The target is human NLRP10 (NACHT, LRR and PYD domains-containing protein 10).

Target sequence: SLVVLQGSAGTGKTTLARKMVLDWATGTLYPGRFDYVFYVSCKEVVLLLESKLEQLLFWCCGDNQAPVTEILRQPERLLFILDGFDELQRPFEEKLKKRGLSPKESLLHLLIRRHTLPTCSLLITTRPLALRNLEPLLKQARHVHILGFSEEERARYFSSYFTDEKQADRAFDIVQKNDILYKACQVPGICWVVCSWLQGQMERGKVVLETPRNSTDIFMAYVSTFLPPDDDGGCSELSRHRVLRSLCSLAAEGIQHQRFLFEEAELRKHNLDGPRLAAFLSSNDYQLGLAIKKFYSFRHISFQDFFHAMSYLVKEDQ

Starting nanobody, numbered sequentially: EVQLVESGGGLVQPGGSLRLSCAASGFTFSHYAMAWYRQAPGKGRELVAGITSEGYTSYADSVKGRFTISRDNAKNTLYLQMNSLRPEDTAVYYCAAQRSGFYTWGRPDYWGQGTLVTVSS

Folding the sequences together gives this model.
Amino acid sequence: SLVVLQGSAGTGKTTLARKMVLDWATGTLYPGRFDYVFYVSCKEVVLLLESKLEQLLFWCCGDNQAPVTEILRQPERLLFILDGFDELQRPFEEKLKKRGLSPKESLLHLLIRRHTLPTCSLLITTRPLALRNLEPLLKQARHVHILGFSEEERARYFSSYFTDEKQADRAFDIVQKNDILYKACQVPGICWVVCSWLQGQMERGKVVLETPRNSTDIFMAYVSTFLPPDDDGGCSELSRHRVLRSLCSLAAEGIQHQRFLFEEAELRKHNLDGPRLAAFLSSNDYQLGLAIKKFYSFRHISFQDFFHAMSYLVKEDQ
Amino acid sequence: EVQLVESGGGLVQPGGSLRLSCAASGFTFSHYAMAWYRQAPGKGRELVAGITSEGYTSYADSVKGRFTISRDNAKNTLYLQMNSLRPEDTAVYYCAAQRSGFYTWGRPDYWGQGTLVTVSS
């Protein structure tokens, strides 16, 4: 079967996709239904220069030799979760054309069109804006919309996010006393940002006396909590402002070129130290031929969108 | 160099409790999903509990309600609180880490060396 899971940025599509793989692995979800469930990040697919099924399986199985013959013996017992179809990068398509391949010949398109492994199950997550590009590839797809957290789901999220019950209760109480903040936590991505912010405040011994009033304030509270000074020995407040401008510049450049992965050199071009910015940027190492290369992305597309929007404000501060 | 170092194992009577810890280094801990596996003598490794980078937890049926997985991203440490221990929980417990971009849970990227938990009277 094929399911398309759609929702706006921050509605928890990636979190749900990863939750599903973990729940399958523990036996909680689809017991006995699948022999393998594979998570595939669409924004990282550009790193697969040869889009062969065996290479995809090798990447999903880590450094160990993938048991390809065993995996493919019963394709109807496989689930592929293709996360973030809207994040498929423009340079990926251009690289395919330069190698003489059409997008229709790529592994992702062959899977979605049911030309490769036509009996396997697919779950594709995407923002609605990408449906125009996805729908022509689909045959018999079930569409599901994510609407966000119920009130019960928000309470459960806070309980599971924090390491002890007292922290969870204090954090949830703060959020419940602000109707705007509580409603904003209906969006799981915002709920994560709020929980991370509150955890950071508690770890720093700070008392939360003022709460954010909108999504911009929520992101700014997170930034204020986690933004490190530059390591150049300057004034920490001026150094933090420079780092903020650099993050905005990186995000804006990425949006302009429809890119969601950045090489370490691109970070250096923007004077950004990736390891120091773990609260905002995630990274992975990839073996590409004989070289190991590190790539960075914003921890969530909502951060890239936020910093891009903010870039218009910081340009006035030349 | 990635390292996962487990501690907290030992001998405990049935009904007792233990808390396992896993100190992680060499990677950005907060970006990885983490899990505890166990391997009883003569059996394969089985997933006991997992926690995503976003904090979502999941448990095998055999330990649900008795074990609690948690993480402290500031200390780069993964925990497993094991309560109401039974003789069948006797195993070597392994800490494991899973990268974010391409995966299946049967094959984590990194493993610890393990810590032995023995539940016997």

None of these binders has been made or tested, so every structure and binding outcome is a prediction.

## Positions 32 and 107

Which direction does predicted binding move with asparagine in place of the binder's Tyr32 and tyrosine in place of Arg107?

Result: It stays about flat, and the starting design remains the template. In the CDR3 loop, Tyr107 keeps arginine's packing against target Cys61 and Pro67 and adds Tyr36. In CDR1, Asn32 gives up a glancing contact with target Asn284.

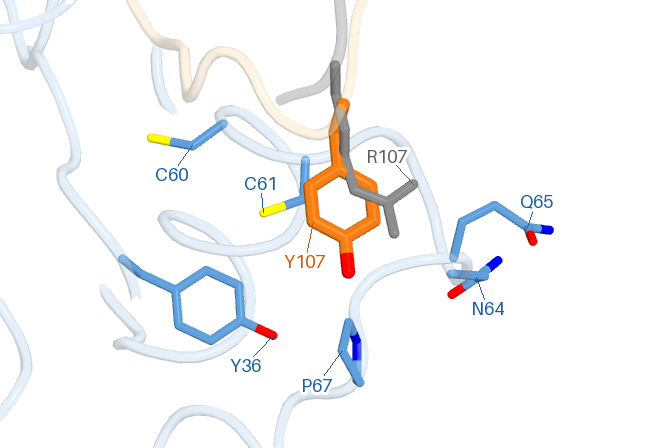
Tyrosine (new, orange) in place of Arg107 (old, gray), with target residues including Tyr36, Cys61 and Pro67 in blue. Each close-up shows one of several predicted models, with close polar atoms joined by dashes; only those that persist from model to model count as bonds in the text.

## Positions 33 and 107

Assume the binder has tryptophan in place of Ala33 and threonine in place of Arg107. Is binding predicted to drop?

Result: Yes, sharply, and neither change is kept. The variant cannot be placed reliably on the target, so contacts offer no explanation. Ala33 in CDR1 has no lasting target contact, and a bulky ring there might crowd neighboring loops, but threonine could also be responsible.

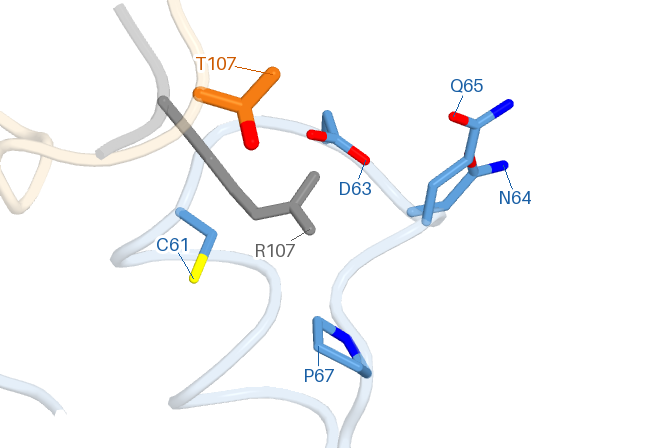
Threonine in place of Arg107, with target Cys61, Asp63 and Pro67.

## Position 107

Is a variant with only tyrosine in place of Arg107 expected to bind less or more tightly than the template?

Result: More tightly, and it becomes the template. Both side chains rest against target Cys61 and Pro67, but an aromatic ring probably suits this nonpolar patch better than a flexible, charged chain. Binder Lys64 also gains a hydrogen bond to target Thr28. The comparison suggests that Asn32 cancels the benefit in the first variant.

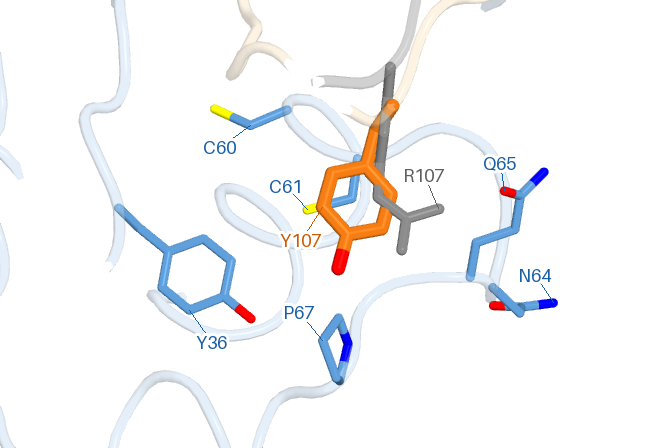
Tyrosine in place of Arg107, beside target Tyr36, Cys61 and Pro67.

## Position 109

Does arginine in place of the binder's Asp109 improve predicted binding, or is it a liability?

Result: It improves it slightly and joins the template. This CDR3 aspartate has no stable partner on the target, whereas arginine hydrogen-bonds to target Gln287, perhaps thanks to its longer reach. The bond from binder Lys64 to target Thr28 disappears.

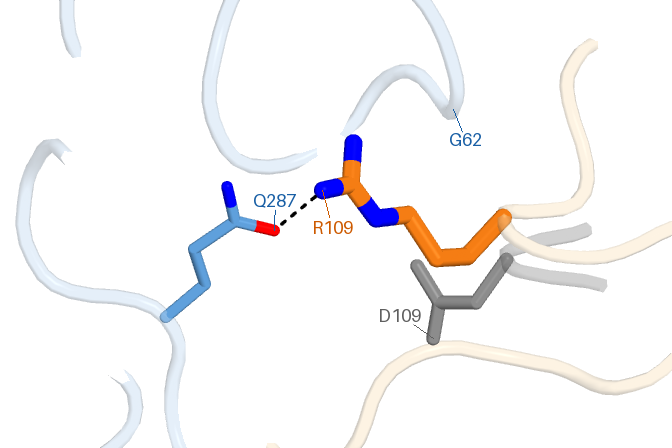
Arginine in place of Asp109, with target Gly62 and Gln287.

## Position 59

Does serine in place of the binder's Tyr59 compromise binding?

Result: No, predicted binding is about the same, and the template stands. The CDR2 tyrosine only grazes target Thr26 and Thr28, and serine still brushes Thr26, so the ring seems to contribute little to the interface.

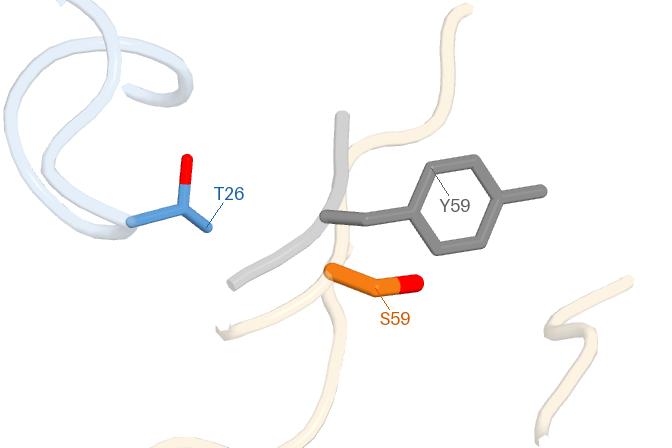
Serine in place of Tyr59, near target Thr26.

## Position 98

Which way does predicted binding move with glutamate in place of the binder's Gln98?

Result: Hardly at all, so Gln98 stays. Neither side chain engages the target consistently from this CDR3 position, leaving the added charge without a partner across the interface.

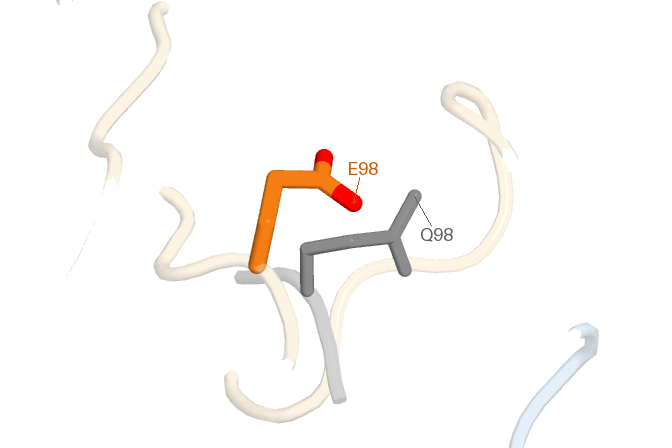
Glutamate in place of Gln98, with no target residue close enough to show.

## Positions 33 and 100

Suppose the binder carries serine in place of Ala33 and glutamate in place of Ser100. Is binding predicted to drop?

Result: No, it is predicted to stay level, and the template is unchanged. Position 33 still makes no lasting contact. In CDR3, Glu100 trades serine's hydrogen bond to target Asn284 for packing and a salt bridge with target Arg18. Binder Glu54 loses its own bridge to Arg18, so the arginine essentially switches partners.

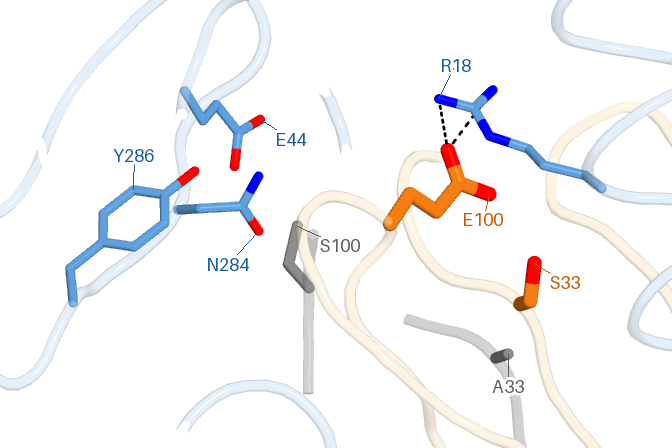
Glutamate in place of Ser100 and serine in place of Ala33, with target Arg18, Glu44 and Asn284.

## Positions 53 and 110

With aspartate in place of Ser53 and serine in place of Tyr110, is the binder expected to hold less or more tightly?

Result: About equally, and neither change carries forward. In CDR2, Asp53 turns a faint contact with target Arg18 into a salt bridge, but binder Glu54 again loses its bridge, which may offset the gain. Position 110 in CDR3 has no stable target contact either way.

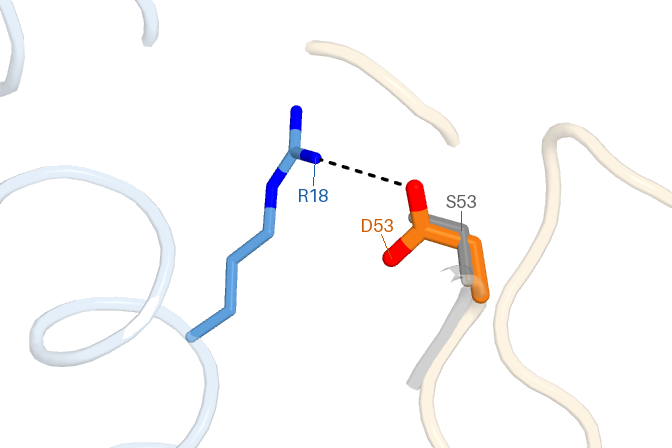
Aspartate in place of Ser53, beside target Arg18.

## Positions 100 and 104

Do glutamate in place of the binder's Ser100 and asparagine in place of Thr104 improve binding, or are they a liability?

Result: Neither; the pair is predicted to be neutral and is set aside. Glu100 forms a salt bridge with target Arg18 but also approaches the like charge of target Glu44, a possible cost. Asn104 preserves threonine's hydrogen bonds to the target backbone at Val37 and Cys60 and its packing against Phe38, while adding packing against Cys60.

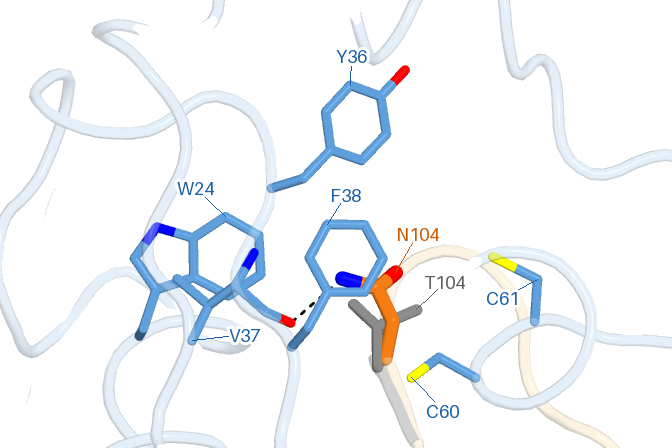
Asparagine in place of Thr104, with target Val37, Phe38 and Cys60.

## Position 100

Does glutamate in place of the binder's Ser100, on its own, compromise binding?

Result: No, it slightly strengthens predicted binding and enters the template. The hydrogen bond to target Asn284 gives way to a salt bridge, packing and a backbone hydrogen bond with target Arg18. Binder Glu54 loses its Arg18 bridge and hydrogen-bonds to target Thr15, an exchange that may keep the gain small. In the earlier pairs, Ser33 and Asn104 may mask this modest benefit.

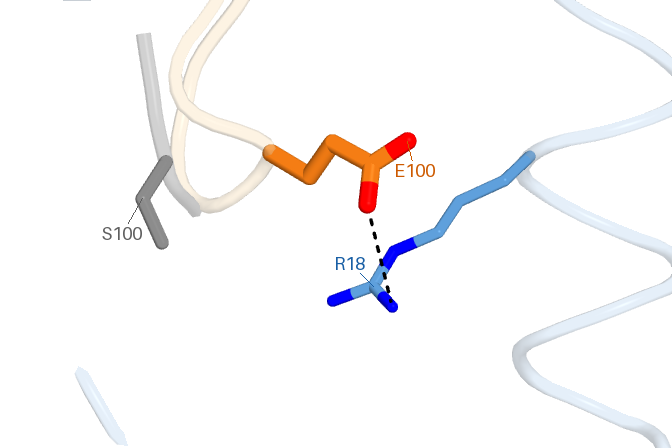
Glutamate in place of Ser100 beside target Arg18, with the previous binder overlaid on the new pose.

## Positions 100 and 106

Where does predicted binding go with glutamine in place of the binder's Glu100 and asparagine in place of Gly106?

Result: It stays about flat, so the template holds. Uncharged Gln100 loses the salt bridge and only skims target Arg18. Further along CDR3, where glycine has no lasting contact, Asn106 lies against target Trp24 and Tyr36 and hydrogen-bonds to the backbone of Asp35. The loss and gain plausibly cancel.

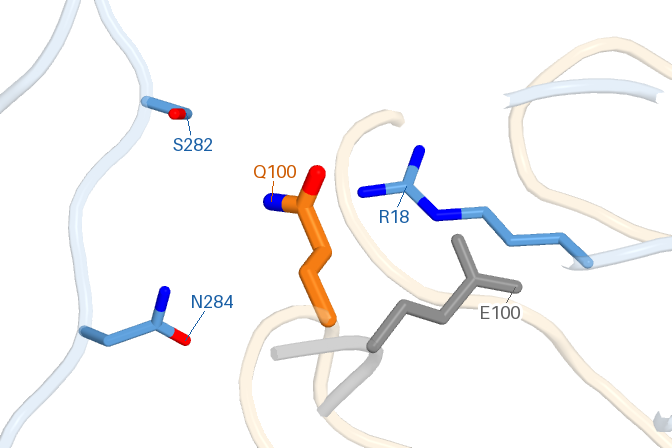
Glutamine in place of Glu100, with target Arg18, Ser282 and Asn284.

## Positions 30, 54 and 106

Assume the binder takes aspartate in place of Ser30, serine in place of Glu54 and asparagine in place of Gly106. Is binding predicted to drop?

Result: No, it is predicted to rise slightly, and all three changes join the template. In CDR1, Asp30 converts a marginal contact with target Arg299 into a salt bridge. Ser54 gives up glutamate's hydrogen bond and packing with target Thr15. Asn106 again reaches target Trp24, Tyr36 and Asp35, this time with binder Glu100 retained. No single change can be given the credit.

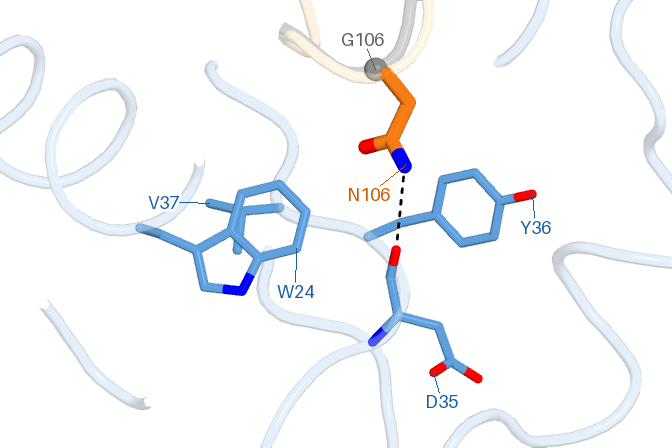
Asparagine in place of Gly106, with target Trp24, Asp35 and Tyr36.

## Position 97

Is a variant with threonine in place of Ala97 expected to bind less or more tightly than the template?

Result: About equally, and Ala97 remains. Neither residue makes a sustained target contact from the base of CDR3, so threonine's hydroxyl appears to offer the interface nothing directly.

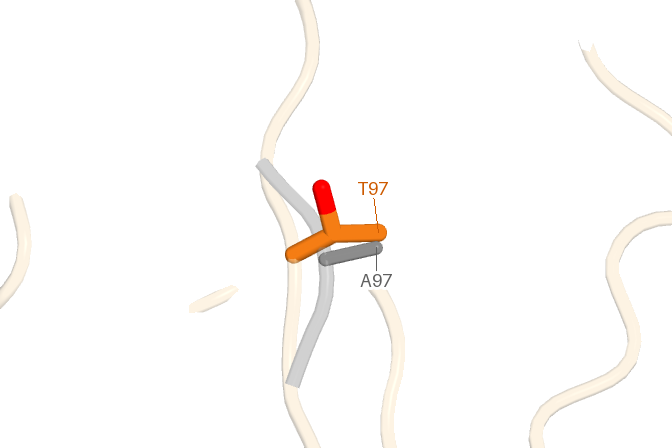
Threonine in place of Ala97, with no target residue near enough to draw.

## Position 31

Does glutamine in place of the binder's His31 help binding, or is it a liability?

Result: Neither; it is predicted to be neutral, and His31 stays. Histidine leans on target Ser282, while glutamine hydrogen-bonds to the backbone of target Ser283. Next door, binder Asp30 loses its salt bridge to target Arg299, possibly balancing the new bond.

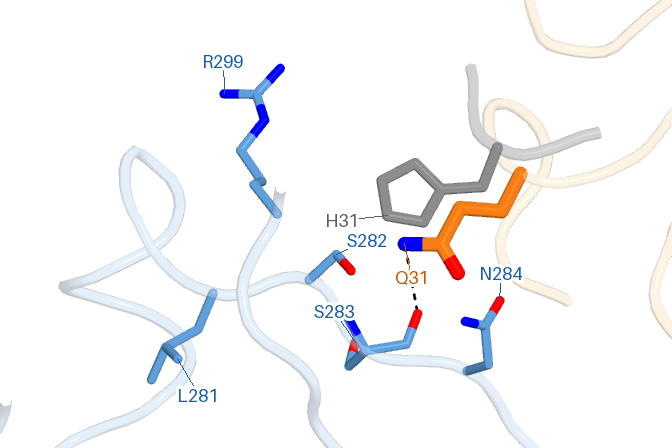
Glutamine in place of His31, with target Ser282, Ser283 and Arg299.

## Positions 31, 54 and 107

Is binding compromised by asparagine in place of the binder's His31, glycine in place of Ser54 and phenylalanine in place of Tyr107?

Result: No, predicted binding is intact but no better, so the template stands. Asn31 hydrogen-bonds to target Ser283 and Asn284 as binder Asp30 loses its salt bridge, and Gly54 sheds only faint contacts. Phe107 covers target Cys61, Pro67 and Tyr36, suggesting that the ring matters more here than tyrosine's hydroxyl.

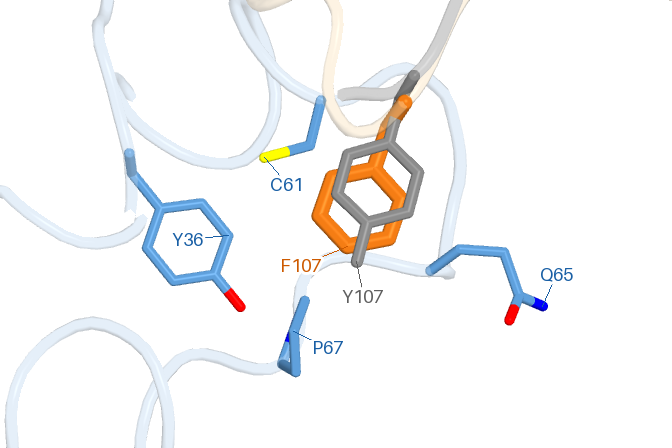
Phenylalanine in place of Tyr107, with target Tyr36, Cys61 and Pro67.

## Positions 31 and 54

Which direction does predicted binding move with asparagine in place of the binder's His31 and glutamate in place of Ser54?

Result: Essentially nowhere, and neither change is kept. Glu54 recovers its hydrogen bond and packing with target Thr15. Asn31 swaps packing against target Ser282 for a bond to the Ser283 backbone, and binder Asp30 again loses its salt bridge, in what looks like an even trade.

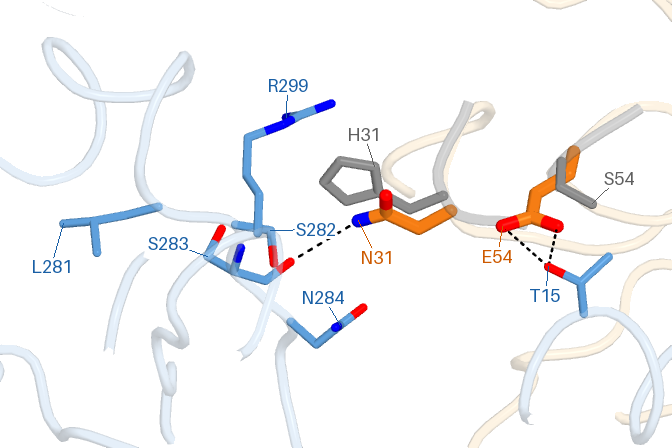
Asparagine in place of His31 and glutamate in place of Ser54, with target Thr15, Ser283 and Arg299.

## Position 102

Suppose the binder has tryptophan in place of Phe102. Is binding predicted to drop?

Result: No, it is predicted to stay level, and Phe102 remains. Both CDR3 rings occupy the largely hydrophobic pocket formed by target Val40, Glu44, Leu48, Leu56, Trp59 and Cys60. Tryptophan also reaches target Val45, but binder Asp30 and Glu100 lose their salt bridges, which may offset the extra packing.

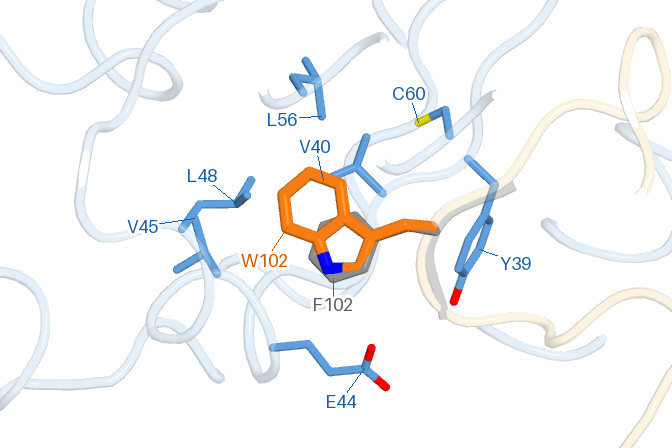
Tryptophan in place of Phe102, with target Val40, Val45, Leu48 and Leu56.

## The final design

The best design carries Asp30, Ser54, Glu100, Asn106, Tyr107 and Arg109. It is predicted to bind far better than the starting nanobody, with a confidently modelled interface.

Final sequence: EVQLVESGGGLVQPGGSLRLSCAASGFTFDHYAMAWYRQAPGKGRELVAGITSSGYTSYADSVKGRFTISRDNAKNTLYLQMNSLRPEDTAVYYCAAQREGFYTWNYPRYWGQGTLVTVSS

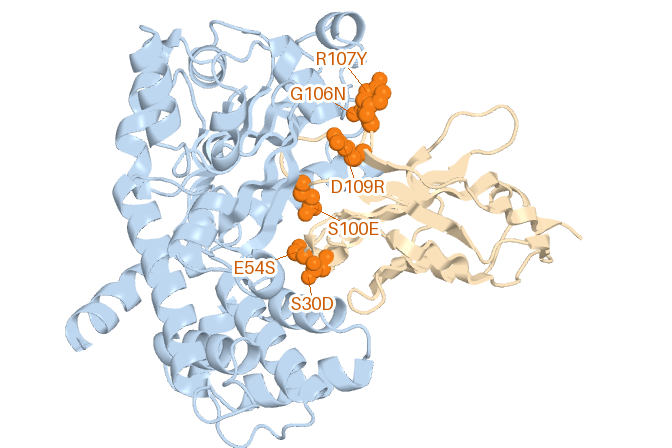
The final complex, with the target in pale blue, the binder in pale orange and side chains that differ from the start as orange spheres.

## What this target wants

The predictions favor an interface carried by an aromatic-rich CDR3. Binder Phe102 fills the hydrophobic pocket, Tyr103 and Trp105 lie around target Val21, and a ring at 107 covers target Cys61 and Pro67. Binder Gly101, Tyr103 and Thr104 anchor the loop through backbone hydrogen bonds, while Asn106 extends it toward target Trp24 and Asp35. In CDR2, Tyr56 and Ser58 supply hydrogen bonds to target Asp23.

Around this core, the predictions favor glutamate at binder position 100 facing target Arg18 and, less certainly, aspartate at 30 facing target Arg299. Arginine at 109 helps slightly, although its hydrogen bond is absent from the final model.

Extra acids near target Arg18 tend to displace an existing salt bridge, and the changes tried at binder positions 31, 59, 97 and 98 bring no predicted gain. The combination to avoid is tryptophan at 33 with threonine at 107.